Researcher: The target is competence protein ComGG from Bacillus subtilis: QYISRCMFEKETKELYIGENLLQNGVLLSIRHVLEERKGQEGTQQFLYGRVSYYIHDTSIKEQKEINLRVSTDSGTERTAQIVFDQKQKKLLRWTE

The starting antibody Fv, numbered sequentially along its heavy (HC) and light (LC) chains, is: VH: QVQLQESGPGLVKPSQTLSLTCSFSGFLLNNPALALGWIRQPSGKGLEWLAYIDYRDKKYYNPSLKSRLTISKDTSKNQVSLKITSVTAADTAVYFCARSYSPRLDYWGQGTLVTVSS VL: DIQMTQSTSSLSASVGDRVTITCRASQRINNFLAWYQQKPGKAVKLLIYYASTLGSGVPSRFSGSGSGTDYTLTISSLQQEDFATYFCQQSATLPETFGQGTKLEIK

Predicted structure:
Amino acid sequence: QYISRCMFEKETKELYIGENLLQNGVLLSIRHVLEERKGQEGTQQFLYGRVSYYIHDTSIKEQKEINLRVSTDSGTERTAQIVFDQKQKKLLRWTE
Amino acid sequence: QVQLQESGPGLVKPSQTLSLTCSFSGFLLNNPALALGWIRQPSGKGLEWLAYIDYRDKKYYNPSLKSRLTISKDTSKNQVSLKITSVTAADTAVYFCARSYSPRLDYWGQGTLVTVSS
Amino acid sequence: DIQMTQSTSSLSASVGDRVTITCRASQRINNFLAWYQQKPGKAVKLLIYYASTLGSGVPSRFSGSGSGTDYTLTISSLQQEDFATYFCQQSATLPETFGQGTKLEIK
């Protein structure tokens, strides 16, 4: 019982860390688009892991497709794809 | 210009430890996007990722071989090393060093053949 | 682990042909897909990453497409130097995994 509870707590913390990294990655990538920074990608190290994002043009001039990968220091990896409209400043789609 | 070169023993006897070294030049392992890694290819078979090591010395291993693998780096010599313990004939392969500029393996060495034979 | 499947192990074509090589992932990889070219005695070359982005110095006759689990490498007009083995690779999760390869042979 104690070992099972410790495993559950570790798994819950890992999911929370992964979710926080993903949210930070989304914010960083949106900032990159809105600030019109050079380049189409970025990588940022955070306390418990890192985030990479990759920005692509779409057929709609105002809309960017952004692919994200987050990696926790314990080795969990997640990916997501968003579509962001830079004129409306709106997140149009989020797929994991 | 980015260059990677593998160095290995050529022939290793079963049960011994296989040691490989990759010498790299043309970049520093100094940012979160970069890692160095090892991939192998047994004769007539596909590619298998083994390990990589990043700028913080964080190490990542293929779970299927994790108990037998050790990756390390020596930044003063621009070298990354891989050790595989308790080798068998199944470890006979061409071993590649490669650079990951996340998420792509953008530069590879030419590979070094290691044969495990009595 | 994510399995990468290249359904064709060998493909024959002539110079000038349009060639398509496919790759399927066992789960969604959100375009974290790369294509590599391997020739005997030479370093492996990156062709395509993020499913469709051309690697540095790669000829424009190479292109990539796909999404989700299904991805394609296309060579629009095959040249003699394109005789090689082509591998897809996912980088969405560790362990990073490769397709078994497609050997392209010139008739």

Modeller: Every structure and outcome here is a computational prediction, judged at the interface, rather than a measurement.

Researcher: The backbone of LC Ser91 hydrogen-bonds to target Arg69. Hypothetically, would LC Ser91Trp make binding worse or better?

Modeller: Far worse, by prediction. No reliable binding arrangement emerges, so there are no new contacts to interpret. The bulky indole may simply not fit so close to the target.

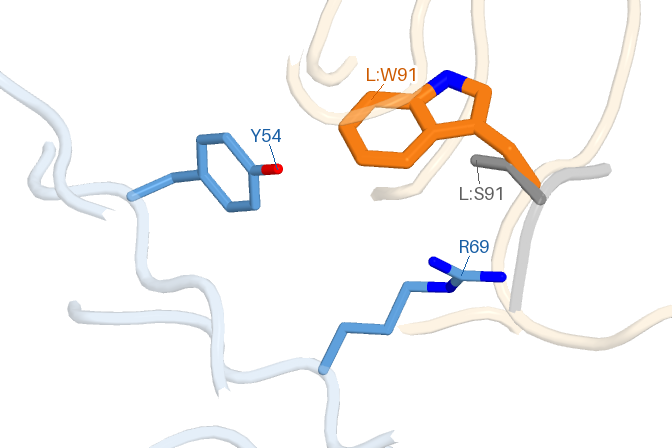
LC Ser91Trp near target Tyr54 and Arg69, with the old side chain gray, the new one orange and target residues blue. Throughout, dashed lines are the polar contacts of just the one model drawn; some don't hold up in repeat predictions, and the text doesn't count them.

Researcher: HC Pro32 rests on target Thr43 and Gln45, LC Thr93 grazes target Glu77, and LC Glu96 forms a salt bridge with target Arg69. Would HC Pro32Asp + LC Thr93Arg + LC Glu96Arg tighten or loosen the grip?

Modeller: Tighten it, in the prediction, and this design becomes the incumbent. HC Asp32 hydrogen-bonds to the target's Gln45 backbone. LC Arg96 pairs with target Glu77, despite the like charge of Arg69 nearby, while LC Arg93 remains marginal. The new polar contacts may outweigh those lost at target Asp73, but no replacement can be credited alone.

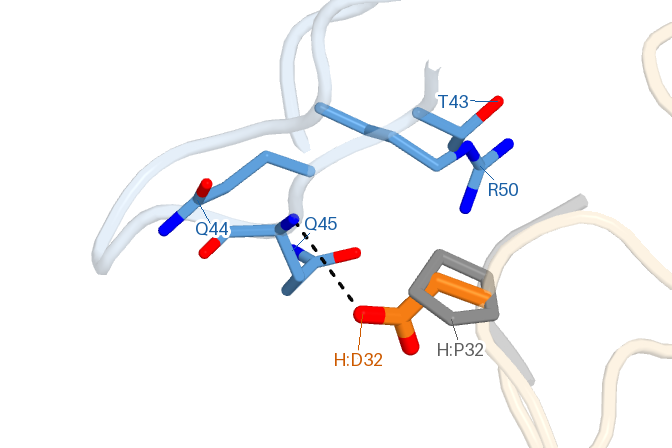
HC Pro32Asp with target Thr43, Gln44, Gln45 and Arg50.

Researcher: HC Lys58 now pairs with target Asp73, HC Ser102 hydrogen-bonds to target Thr43 and Ser52, and LC Phe32 lies against target Asn67, Leu68, Arg69 and Thr79. Would HC Lys58Asn + HC Ser102Tyr + LC Phe32Trp be preferred over the incumbent?

Modeller: No, the incumbent is predicted to bind far better. This design finds no convincing placement. Enlarging two contact residues while removing a salt bridge may be too disruptive.

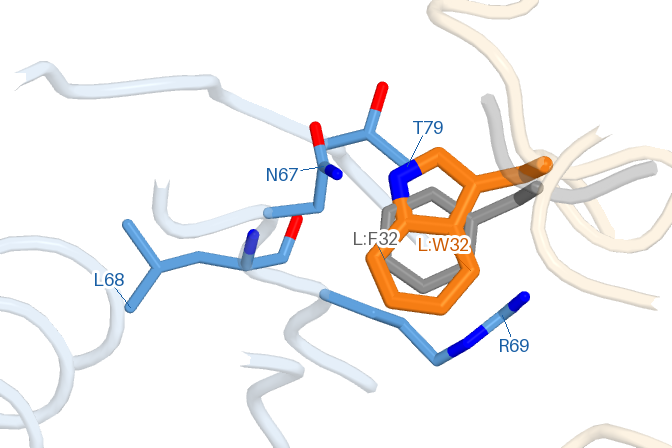
LC Phe32Trp with target Asn67, Leu68, Arg69 and Thr79.

Researcher: HC Ala33 skims target Thr43, LC Phe32 covers the patch just described, and LC Leu94 sits on target Gly75 and Glu77. Is binding enhanced by HC Ala33Asn + LC Phe32Glu + LC Leu94Asn?

Modeller: No, predicted binding is diminished. HC Asn33 meets target Thr43, and LC Glu32 gains a hydrogen bond to target Asn67 and a salt bridge to Arg69. However, the ring's packing is mostly gone, and LC Asn94 loses its backbone bond to target Glu77. The polar gains probably cannot repay the lost nonpolar contact.

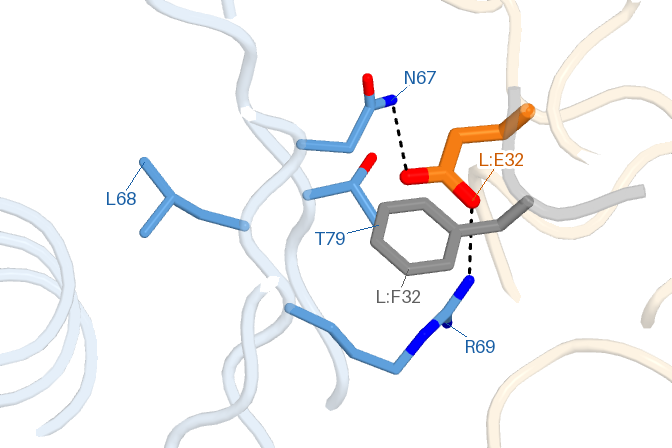
LC Phe32Glu with target Asn67, Leu68, Arg69 and Thr79.

Researcher: HC Pro103 leans on target Arg69. Which better describes HC Pro103Phe: a stronger binder than the incumbent, or a weaker one?

Modeller: A stronger one, as modelled, so it is carried forward. HC Phe103 keeps target Arg69 and also reaches the target's Ser52, Tyr53 and Tyr54. The backbones of HC Ser102 and LC Ser91 gain hydrogen bonds to that arginine. This single replacement earns the credit, probably because its flat ring covers strand surface that proline cannot reach.

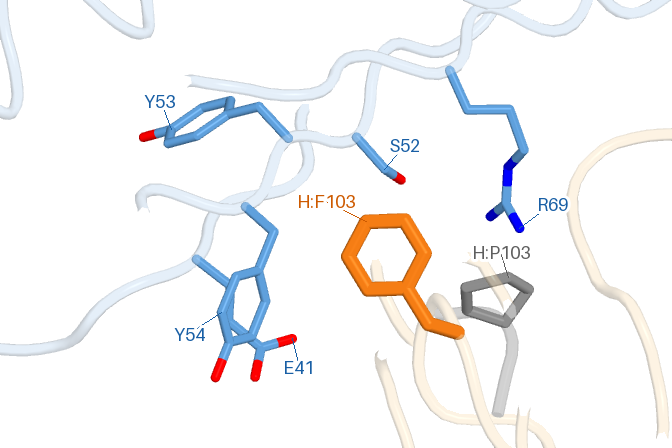
HC Pro103Phe with target Ser52, Tyr53, Tyr54 and Arg69.

Researcher: HC Ala35 has no consistent contact, HC Arg104 pairs with target Glu41, LC Tyr50 touches target Tyr54 and Asn67, and LC Leu94 covers target Gly75 and Glu77. Does HC Ala35Glu + HC Arg104Lys + LC Tyr50Val + LC Leu94Phe hold on more tightly?

Modeller: Seemingly yes, by a slight predicted margin, making it the incumbent. HC Glu35 takes over the salt bridge to target Arg50 from HC Asp54, while HC Lys104 hardly reaches target Glu41. LC Val50 fits against target Tyr54 and His56, LC Thr53 gains a hydrogen bond to that histidine, and LC Phe94 keeps leucine's contacts. Gains and losses may nearly cancel.

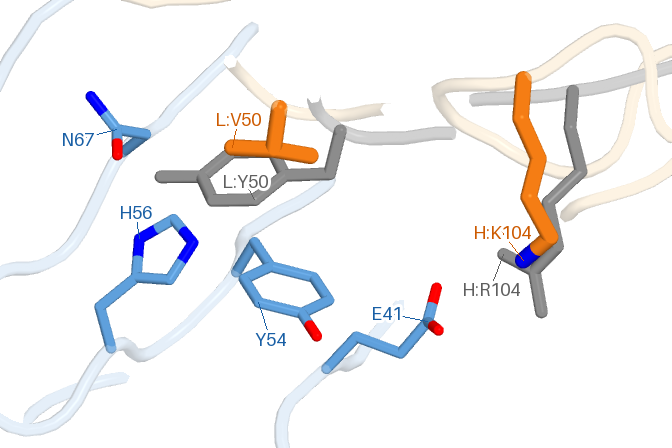
LC Tyr50Val and HC Arg104Lys with target Glu41, Tyr54, His56 and Asn67.

Researcher: LC Ala92 and LC Arg93 only brush the target around Glu77, which LC Phe94 covers and LC Arg96 pairs with. Would LC Ala92Gln + LC Arg93Thr + LC Phe94Leu + LC Arg96Glu make binding worse or better?

Modeller: Far worse is the prediction, with no dependable complex. Losing the salt bridge or crowding the loop with glutamine could contribute. Three of these replacements restore starting residues, though, so those residues can be tolerated in another context.

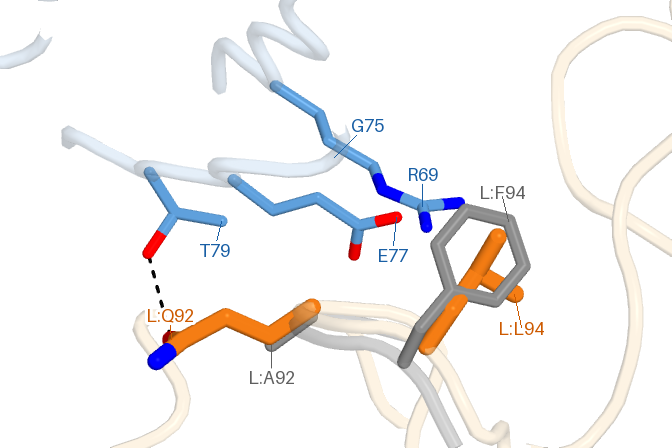
LC Ala92Gln and LC Phe94Leu with target Arg69, Gly75, Glu77 and Thr79.

Researcher: HC Asp32 hydrogen-bonds to target Gln45 and Arg50, HC Arg56 rests on that glutamine, HC Ser102 bonds to target Thr43 and Arg69, and LC Arg93 grazes target Glu77. Would HC Asp32Val + HC Arg56Lys + HC Ser102Met + LC Arg93Thr tighten or loosen the grip?

Modeller: Neither, the prediction suggests, so the incumbent stays. HC Val32 meets target Thr43 and Arg50, and HC Met102 stretches across target Glu41, Gly42, Thr43 and Ser52. Both keep their backbone bonds, and the added packing may offset the lost side-chain hydrogen bonds.

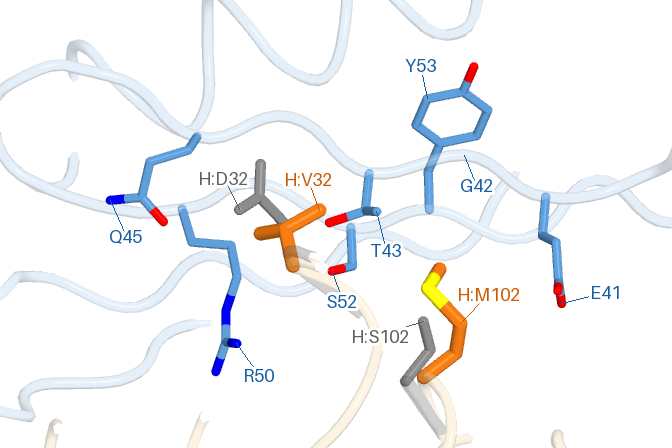
HC Ser102Met and HC Asp32Val with target Glu41, Thr43, Gln45, Arg50 and Ser52.

Researcher: HC Asp32 holds target Gln45 and Arg50, LC Phe32 the target's Arg69 patch, LC Val50 target Tyr54 and His56, and LC Phe94 target Gly75 and Glu77. Would HC Asp32Pro + LC Phe32Tyr + LC Val50Tyr + LC Phe94Leu be preferred?

Modeller: No, computed binding is far better for the incumbent, and this design's placement is uncertain. Proline cannot make aspartate's side-chain hydrogen bond, but with several contact sites changed the cause is unresolved.

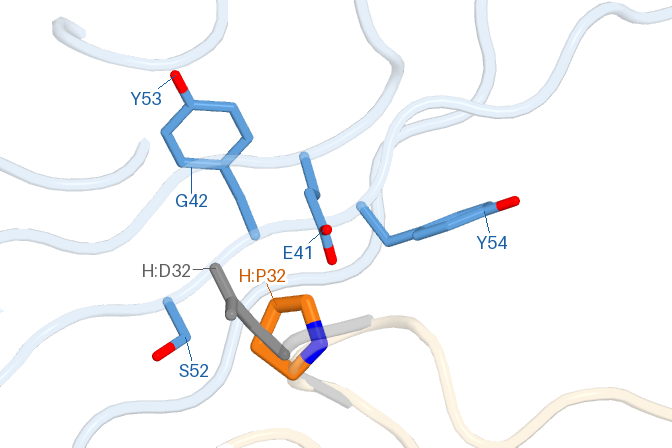
HC Asp32Pro, with the old binder laid onto the new pose, and target Glu41, Gly42, Ser52, Tyr53 and Tyr54.

Researcher: HC Leu28 has no lasting contact, HC Ser102 bonds to target Thr43 and Arg69, LC Phe32 covers that arginine's patch, and LC Arg93 skims target Glu77. Is binding enhanced by HC Leu28Ser + HC Ser102Pro + LC Phe32Trp + LC Arg93Thr?

Modeller: No, it is expected to diminish. HC Pro102 touches target Ser52 but has no hydroxyl for target Thr43. LC Trp32 bonds to the target's Leu68 backbone, while HC Phe103 loses target Arg69. The packing around that arginine may be disturbed.

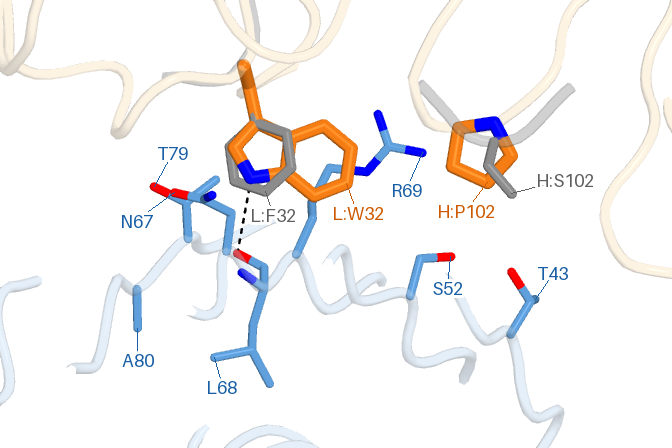
LC Phe32Trp and HC Ser102Pro with target Thr43, Ser52, Leu68, Arg69 and Thr79.

Researcher: LC Asn31 lightly touches target Glu65, Asn67 and Gln81, LC Val50 sits on target Tyr54 and His56, and LC Phe94 on target Gly75 and Glu77. Is LC Asn31Gly + LC Val50Tyr + LC Phe94Leu a stronger binder or a weaker one?

Modeller: A far weaker one, as computed. LC Tyr50 reaches target Glu41, and LC Leu94 keeps only its backbone bond. HC Ser102 loses its bonds to target Thr43 and Arg69, suggesting that the light-chain changes unsettle the neighbouring heavy-chain loop.

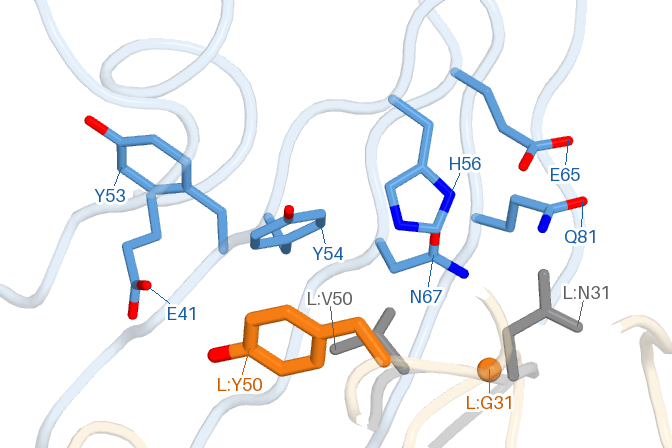
LC Val50Tyr and LC Asn31Gly with target Glu41, Tyr54, His56 and Asn67.

Researcher: HC Tyr101 just grazes target Glu41. Does HC Tyr101His hold on more tightly?

Modeller: Seemingly not; its predicted grip stays similar, and the incumbent remains. Histidine grazes the same residue. A few contacts shift elsewhere, but neither ring appears to contribute much directly.

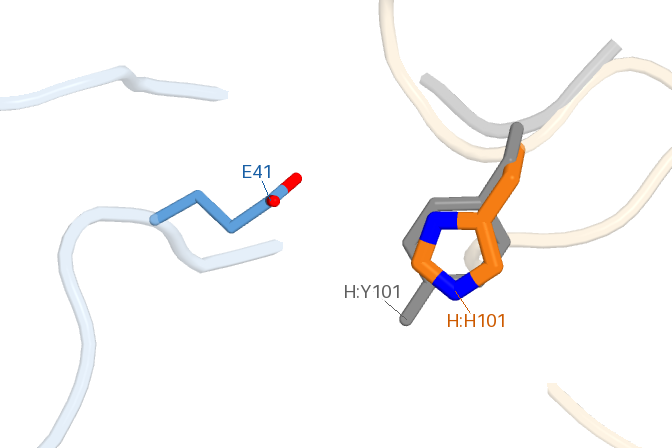
HC Tyr101His with target Glu41.

Researcher: LC Tyr49, a framework residue, lies against target Tyr54. Hypothetically, would LC Tyr49Met make binding worse or better?

Modeller: Worse, in the model. Methionine still touches target Tyr54, but neighbouring LC Val50 loses target His56. A rigid aromatic ring probably supports this patch better than a flexible chain.

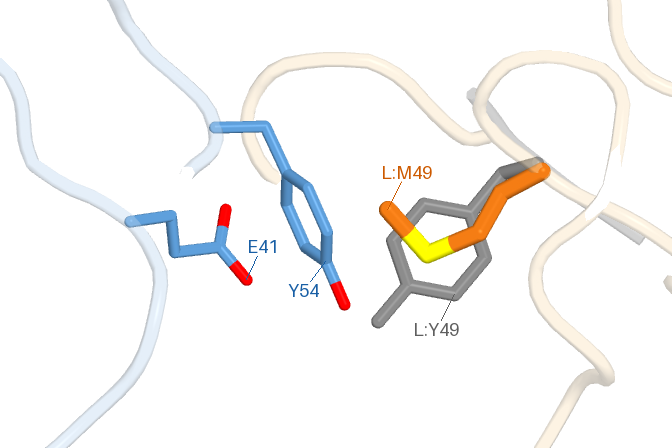
LC Tyr49Met with target Glu41 and Tyr54.

Researcher: HC Arg56 rests on target Gln45, LC Thr53 hydrogen-bonds to target Tyr54 and His56, and LC Ala92 and LC Arg93 brush the target around Glu77. Would HC Arg56Gly + LC Thr53Lys + LC Ala92Gly + LC Arg93Thr tighten or loosen the grip?

Modeller: Loosen it, by prediction. HC Gly56 loses contact, and LC Lys53 trades threonine's hydrogen bonds for one to target Gln40. Those losses, perhaps with added flexibility from the glycines, seem to outweigh LC Thr93 settling onto target Glu77.

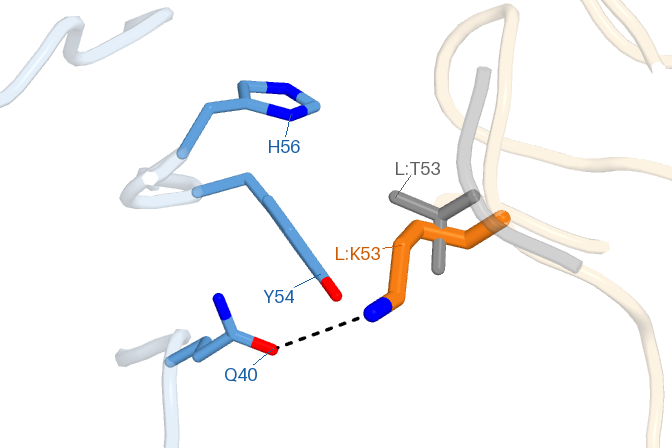
LC Thr53Lys with target Gln40, Tyr54 and His56.

Researcher: LC Arg28 leans on target Thr95. Would LC Arg28Asn be preferred over the incumbent?

Modeller: No; neither is predicted to bind better. Asparagine only skims target Glu96, while LC Asn30 gains a bond to the target's Thr79 backbone. The arginine's contact appears dispensable or easily compensated.

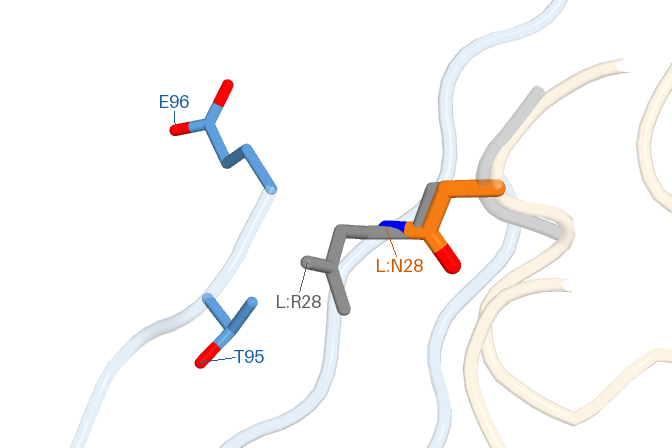
LC Arg28Asn with target Thr95 and Glu96.

Researcher: HC Ala33 touches target Thr43, HC Phe103 spans target Ser52 to Tyr54 and shares Arg69 with LC Phe32, and LC Val50 meets target Tyr54 and His56. Is binding enhanced by HC Ala33Ser + HC Phe103Tyr + LC Phe32Trp + LC Val50Tyr?

Modeller: No, modelled binding is greatly diminished. HC Tyr103 hydrogen-bonds to target Arg50 and Arg69 but leaves the target's Tyr53 and Tyr54, which LC Trp32 now covers. LC Tyr50 bonds to target Glu41, and HC Ser102 loses its hydrogen bonds. The enlarged side chains may compete for the same surface.

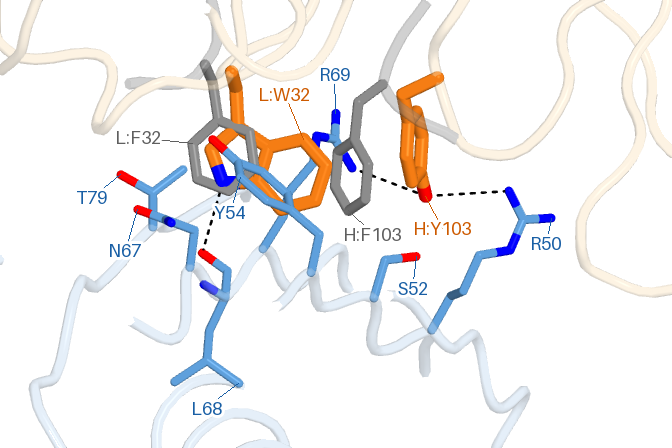
LC Phe32Trp and HC Phe103Tyr with target Arg50, Ser52, Tyr54, Leu68 and Arg69.

Researcher: HC Leu28 has no regular contact, HC Phe103 covers target Ser52 to Tyr54 and Arg69, LC Val50 target Tyr54 and His56, and LC Phe94 target Gly75 and Glu77. Is HC Leu28Ser + HC Phe103His + LC Val50Tyr + LC Phe94Leu stronger or weaker than the incumbent?

Modeller: Far weaker, as predicted. HC His103 hydrogen-bonds to target Ser52 and Arg69 but gives up the target's tyrosines. Again LC Tyr50 bonds to target Glu41 and HC Ser102 loses its bonds. New polar contacts seem a poor exchange for the central packing, though no replacement is isolated.

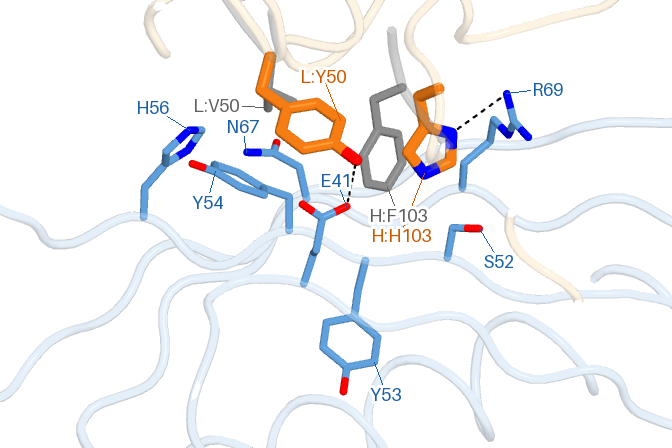
HC Phe103His and LC Val50Tyr with target Glu41, Ser52, Tyr53, Tyr54, His56 and Arg69.

Researcher: Which design is best overall?

Modeller: The incumbent, with HC Pro32Asp + HC Ala35Glu + HC Pro103Phe + HC Arg104Lys + LC Tyr50Val + LC Thr93Arg + LC Leu94Phe + LC Glu96Arg, is predicted to bind far better than the start: VH: QVQLQESGPGLVKPSQTLSLTCSFSGFLLNNDALELGWIRQPSGKGLEWLAYIDYRDKKYYNPSLKSRLTISKDTSKNQVSLKITSVTAADTAVYFCARSYSFKLDYWGQGTLVTVSS VL: DIQMTQSTSSLSASVGDRVTITCRASQRINNFLAWYQQKPGKAVKLLIYVASTLGSGVPSRFSGSGSGTDYTLTISSLQQEDFATYFCQQSARFPRTFGQGTKLEIK

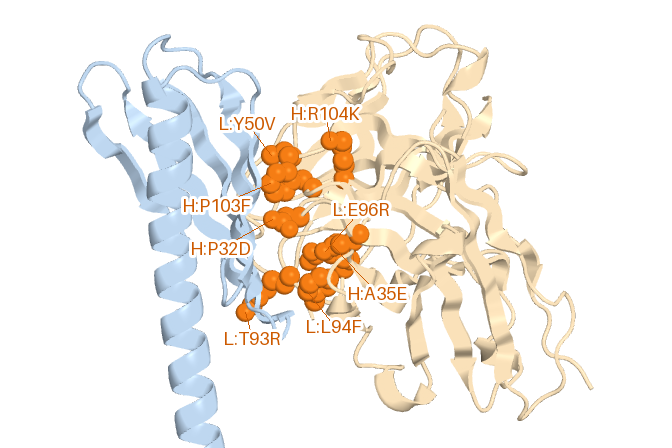
The whole final complex, target pale blue and binder pale orange, with side chains that differ from the start as orange spheres.

Researcher: What does this target want from a binder?

Modeller: The predictions favor nonpolar packing across the target's strands around Tyr54 and Arg69. Single replacements support phenylalanine over proline at HC 103 and tyrosine over methionine at LC 49. Grouped replacements suggest, less firmly, keeping LC Phe32, a compact LC Val50, a hydrogen-bonding LC Thr53 and a nonpolar LC Phe94.

Around that centre, the favored design pairs HC Glu35 with target Arg50, LC Arg96 with target Glu77, and HC Asp32 with the target's Gln45 backbone. It also keeps the backbone of HC 102 bonded to target Arg69. HC 101 and LC 28 look more permissive.

The predictions discourage trading central packing for polar contacts or enlarging several central residues together. Every design that replaces LC Phe32 or HC Phe103, or restores LC Tyr50, falls behind, always alongside other changes. Tryptophan at LC 91 is strongly disfavored on its own.